# Refining a minibinder against a DUF6593 domain-containing protein

The surface covered on the target, a DUF6593 domain-containing protein, consisted of β-strands and neighbouring loops, with hydrophobic side chains lying among polar and charged ones. A 71-residue minibinder rested against it, mainly through its first helix.

Target sequence: MPHIDQPQRLNLTTTSLQNVIISNATDVIYYEVVTPKWEPSVTRVSKMDPKTQELEIIAEMQNIVLDKATKKIASPATVRLRGQQFRPTGDFWLKDGVAGTDSRGARFRGKDGKYYQWRERKRKLELIRTDDPEPKPVAIYHRHRRYFPVLPMLRQPYLEVQPSVMETLDSLIVSFLLMEQTKRS

Starting binder sequence: MSNSEKLKVRKGLFILSHIYEEKFGKMSSDDARKLAYAASDELAKADNPEKVVKKLIENPELLKKALKAAK

All structures and shifts in binding were computed, and none was checked by experiment. Each mutant was compared with its parent, the best design up to that point.

## 1. I15D/H18N

In helix 1 of the binder, I15 touched target T13 and H18 touched target N19. Against the parent, the I15D/H18N mutant lost heavily on predicted affinity. It could not be placed reliably on the target. Burying a charge or removing the histidine ring may have been responsible.

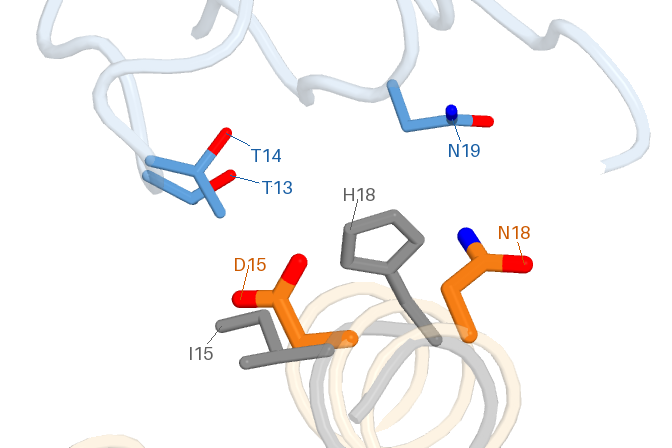
I15D/H18N is laid onto the parent's pose near target T13, T14 and N19, with old side chains gray, new ones orange and target residues blue. Dashes in these pictures mark polar contacts in a single prediction; the description keeps to bonds found in a majority of the models.

## 2. N3E

Binder N3, early in helix 1, lay against target Q53. Once N3E was introduced, the design was predicted to bind more weakly. Its position became uncertain, perhaps because this edge of the site accommodated a small neutral amide better than a longer, acidic side chain.

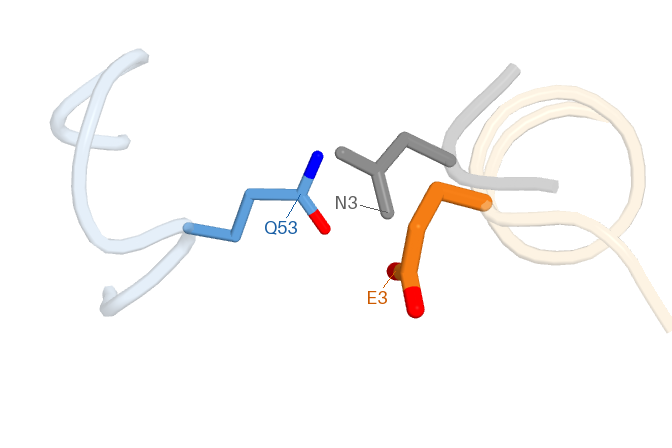
N3E is shown with target Q53.

## 3. K11L/F14M

In helix 1, K11 contacted target I21 and Y30, hydrogen-bonded to S23 and formed a salt bridge with D27. Binder F14 covered target N19, V20, I21, E32 and V34. Predicted binding after K11L/F14M deteriorated sharply, and no dependable complex emerged. Leucine cannot reproduce lysine's polar bonds, a plausible cause, although the changes were not separated.

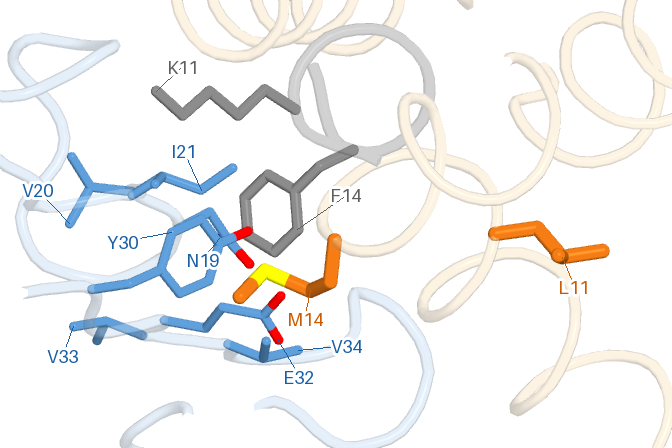
K11L/F14M is shown with target N19, V20, I21, Y30, E32, V33 and V34.

## 4. L7K

Binder L7, in helix 1, rested on target D27 and M48. The L7K mutant beat the parent on predicted affinity and replaced it.

K7 kept those contacts, reached target Y30 and hydrogen-bonded to target Q53. Lysine probably suited this spot because its hydrocarbon stem could pack while its amine donated a hydrogen bond near the acidic D27. The binder also shifted: its R10, K11 and I15 gained contacts with target I21, T13 and T14, respectively. In exchange, binder K11 left target Y30, binder H18 left target N19, and binder E22 lost its salt bridge to target K37.

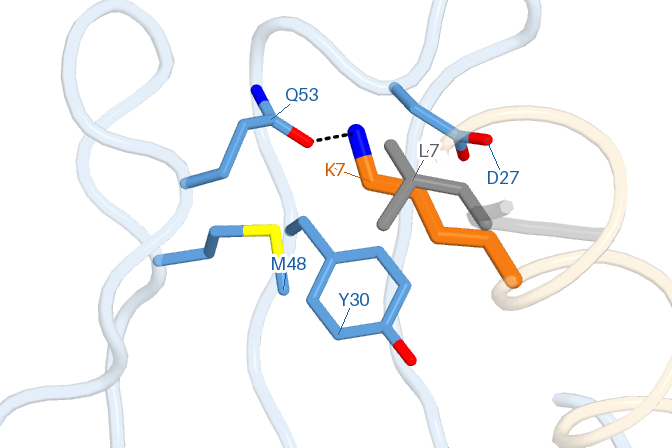
L7K is shown with target D27, Y30, M48 and Q53.

## 5. R10N/E50A

In helix 1, R10 leaned on target I21 and E32, forming a salt bridge with the latter. In helix 3, E50 hydrogen-bonded to target Q156. With R10N/E50A, the design became a much weaker binder in the prediction and had no trustworthy placement. Asparagine lacks arginine's reach and charge, and an alanine side chain cannot hydrogen-bond, so either change could have contributed.

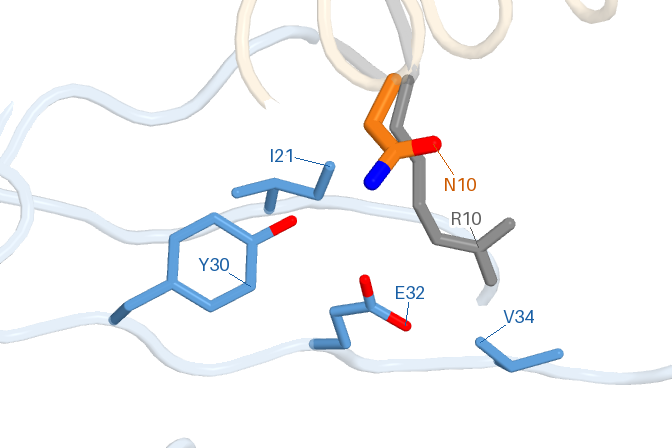
R10N is laid onto the parent's pose near target I21, Y30, E32 and V34.

## 6. K26H

K26, in a binder loop, touched target T70 and K71. Computed binding after K26H remained comparable, and the parent was kept. Histidine touched only K71, suggesting that neither lysine's charge nor its contact with T70 was essential.

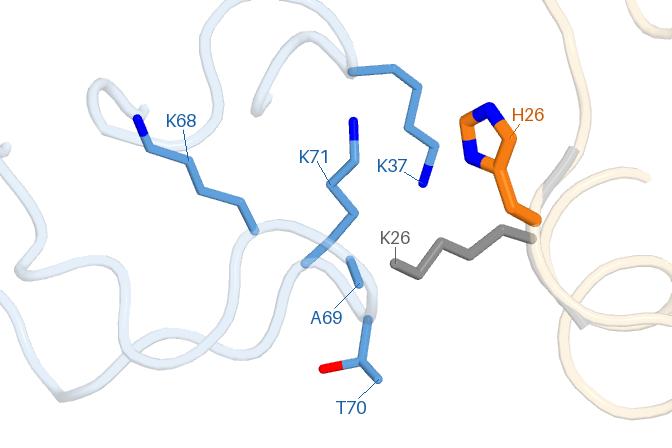
K26H is shown with target K37 and K68 through K71.

## 7. H18M

Binder H18 now sat against target loop residues T14 and S16. The H18M mutant fell far behind the parent in predicted affinity.

Methionine touched target T14 and N19, and the binder moved. Its K7 gained a hydrogen bond to the backbone of target D27 and its K11 regained target Y30, but its R10 left target I21 and its K26 left target K71. Histidine's rigid, polar ring may have seated the helix against this hydroxyl-rich loop in a way that flexible methionine could not.

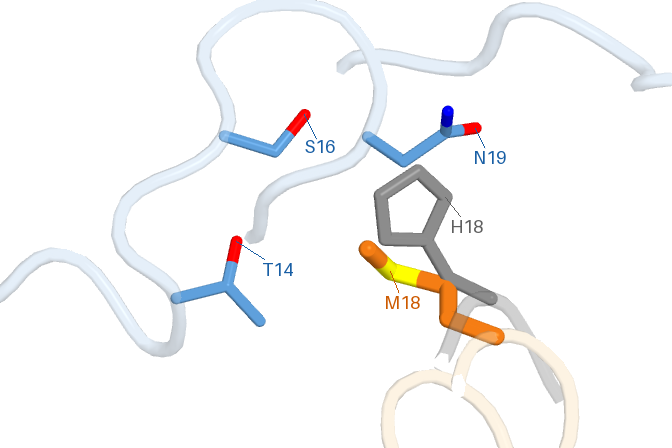
H18M is shown near target T14, S16 and N19, with the parent laid onto the new pose.

## 8. K11S/I15L

Binder K11 touched target T13 and I21 while bonding to S23 and D27, and binder I15 met target T13 and T14. Once K11S/I15L was introduced, binding was expected to be far weaker. The bound arrangement was unresolved. Serine is short and uncharged, so the salt bridge was probably forfeited, though leucine's different branching may also have mattered.

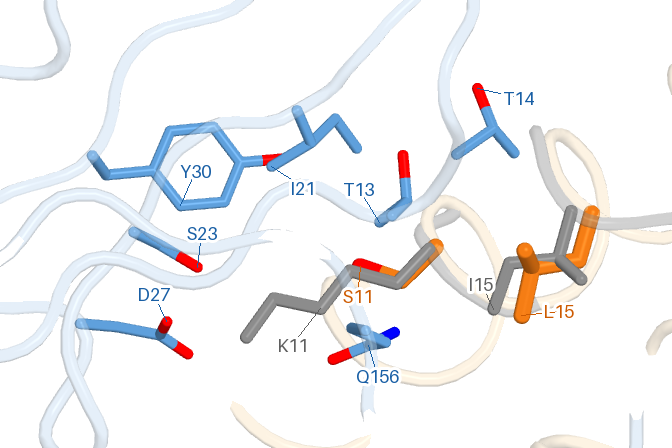
K11S/I15L is laid onto the parent's pose near target T13, T14, I21, S23, D27, Y30 and Q156.

## 9. F14M/A32L

Binder F14 covered target N19, V20, I21 and V34, while A32 in helix 2 only grazed target K37. Modelled binding after F14M/A32L stayed about level, and neither change was kept.

M14 held the same contacts except V34, and L32 settled against K37. Binder K11 gained target Y30, binder R10 stopped packing against target I21 and E32, and binder I15 left target T14. Gains and losses may have cancelled, or each may have been small.

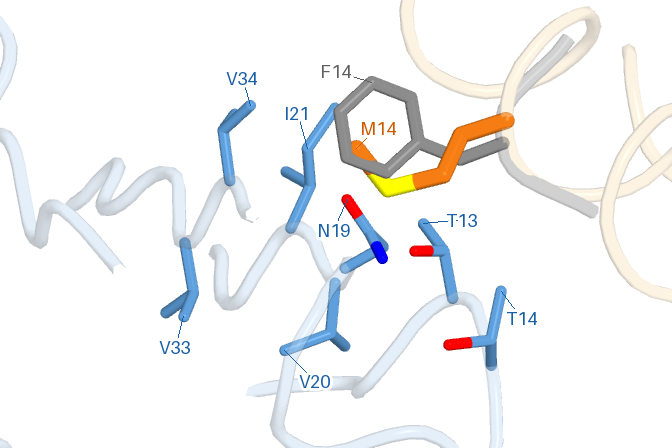
F14M is shown with target T13, T14, N19, V20, I21, V33 and V34.

## 10. K26P/E58D

Binder K26 lay against target T70 and K71, whereas E58 in helix 3 had no persistent target contact. Against the parent, K26P/E58D won on predicted affinity, and both changes were carried forward with L7K.

P26 merely brushed target T70, D58 found no steady partner, and binder I15 lost target T14. These contacts did not explain the gain. Proline may have stiffened the loop, but its effect was not isolated.

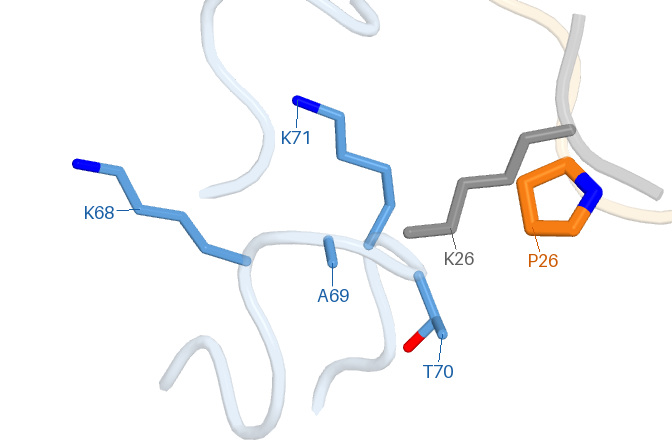
K26P is shown with target K68, A69, T70 and K71.

## 11. K11S/H18I

Binder K11 still bonded to target S23 and D27, and binder H18 touched target T14 and S16. With K11S/H18I, the design was predicted to bind far more weakly. No convincing binding geometry was found, plausibly because both lysine's charge and histidine's polar ring were gone.

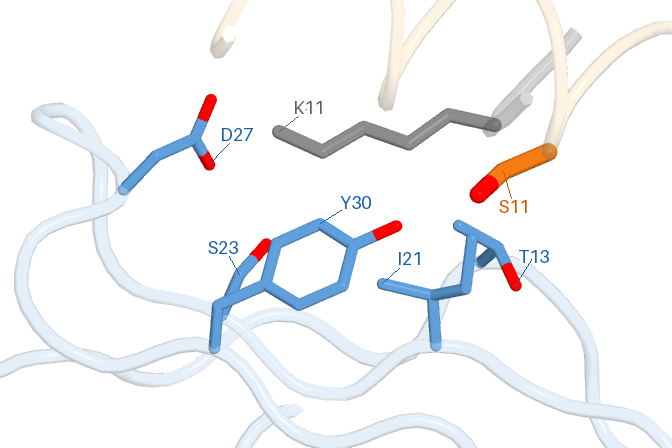
K11S is laid onto the parent's pose near target T13, I21, S23, D27 and Y30.

## 12. P49I/L56Y

Neither P49 nor L56, both in binder helix 3, made lasting contact with the target. Predicted binding after P49I/L56Y improved greatly, and this mutant became the parent. I49 and Y56 also lacked steady target partners, so contacts offered no explanation. One or both might have stabilized the binder's own fold.

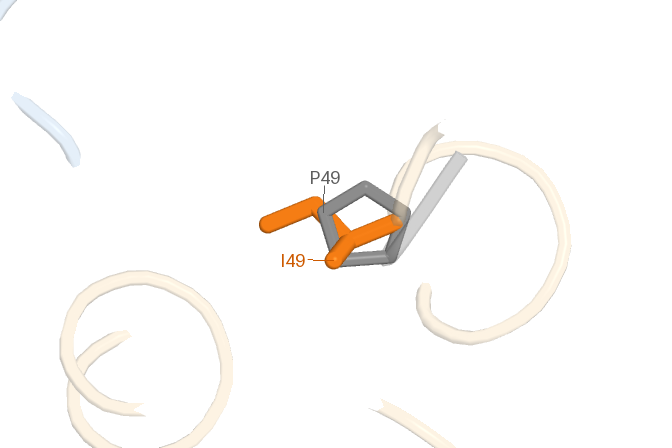
P49I is shown, with no target residue close enough to be drawn.

## 13. H18L/E42I

In this parent, binder H18 touched target T14 and hydrogen-bonded to T15, while E42 in helix 2 had no regular target partner. Once H18L/E42I was introduced, computed binding became much weaker, and the binder's placement was unreliable. Leucine's inability to make that hydrogen bond was a likely factor, although E42I could have contributed.

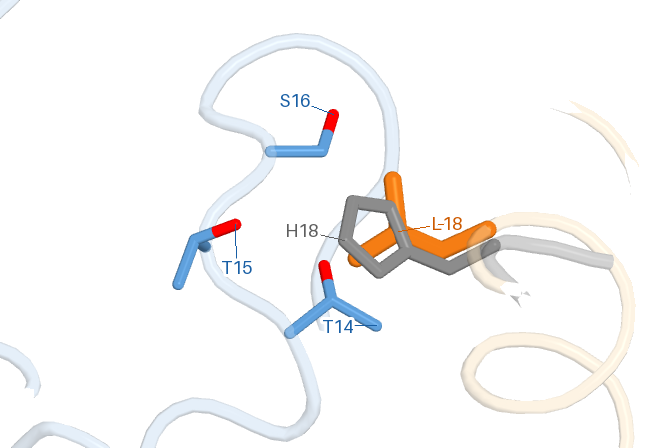
H18L is laid onto the parent's pose near target T14, T15 and S16.

## 14. K7R/F14V

Binder K7 contacted target D27, Y30 and M48 and hydrogen-bonded to Q53. Binder F14 spanned target N19, V20, I21 and V34. The K7R/F14V mutant roughly tied with the parent on predicted affinity and was not adopted.

R7 preserved lysine's interactions and added a salt bridge to target D27. V14 reached only target I21, and binder R10 lost its packing against target I21 and E32. The new ion pair may have offset the reduced packing.

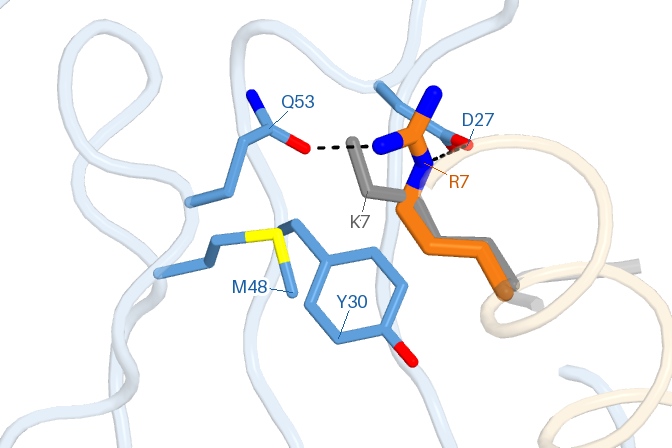
K7R is shown with target D27, Y30, M48 and Q53.

## 15. K7F/F14V

Binder K7, bonded to target Q53, and binder F14, lying across the target's strands, were again changed together. With K7F/F14V, the design was expected to be a weaker binder.

F7 touched target D27, Y30 and M48 but made no bond to Q53. Binder V14 and R10 showed the same losses as in the preceding mutant. Since these two mutants differed only at position 7, the comparison suggested that a positively charged hydrogen-bond donor served better there than an aromatic ring.

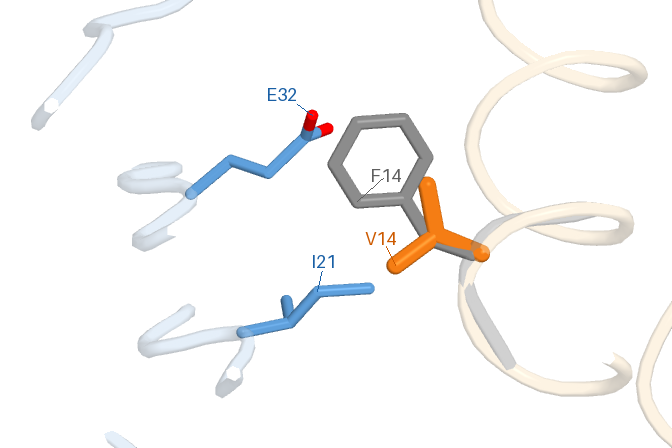
F14V is shown near target I21 and E32, with the parent laid onto the new pose.

## 16. K7E/F14I

Binder K7 sat beside target D27, Y30, M48 and Q53, and binder F14 covered the patch around target I21. Predicted binding after K7E/F14I deteriorated severely, leaving no well-defined complex. Repulsion between the new glutamate and target D27 was a reasonable explanation, possibly compounded by the smaller side chain at position 14.

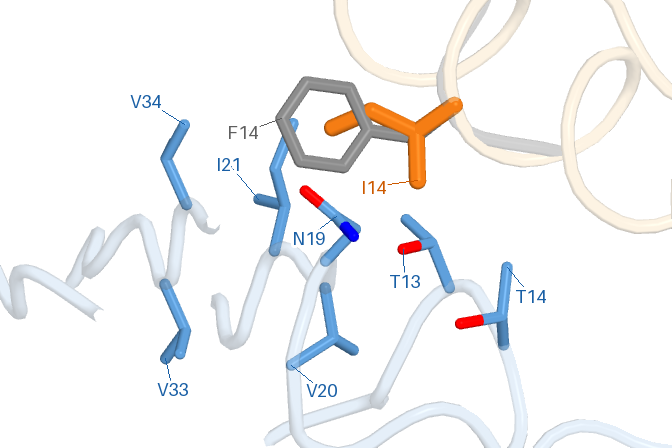
F14I is laid onto the parent's pose near target T13, T14, N19, V20, I21, V33 and V34.

## The final design and what the target favors

The best design was mutant 12, which carried L7K/K26P/P49I/L56Y/E58D. It was predicted to bind far better than the starting design, and its interface was modelled with confidence.

Final binder sequence: MSNSEKKKVRKGLFILSHIYEEKFGPMSSDDARKLAYAASDELAKADNIEKVVKKYIDNPELLKKALKAAK

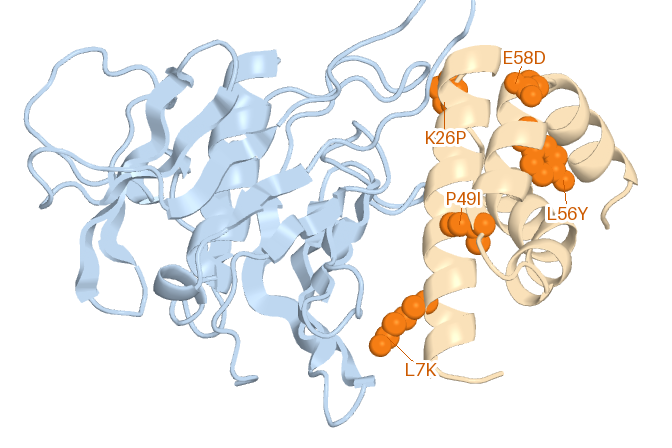
The final complex is shown with the target pale blue, the binder pale orange and side chains that differ from the start as orange spheres.

The predictions favored an interface carried by helix 1, with long, positively charged side chains facing the target's strands. Binder position 7 suited lysine, or possibly arginine, near target D27 and Q53. Binder R10 paired with target E32, and binder K11 with target S23 and D27, although neither was changed alone. Histidine was preferred at position 18, against target T14 and T15. At position 14, phenylalanine covered the patch around target I21 most fully, while methionine and valine were tolerated in certain combinations.

At the edges, binder N3 met target Q53, binder I15 met target T13, binder E21 formed a salt bridge with target K37, and the backbone of binder M27 hydrogen-bonded to target K71. The predictions also favored binder P26 with D58, and I49 with Y56, each supported only as a pair. They argued against glutamate at position 3 and methionine at 18 and, on the evidence of combined changes, against acidic or aromatic residues at 7, other replacements of H18, and removal of the positive charge at 10 or 11.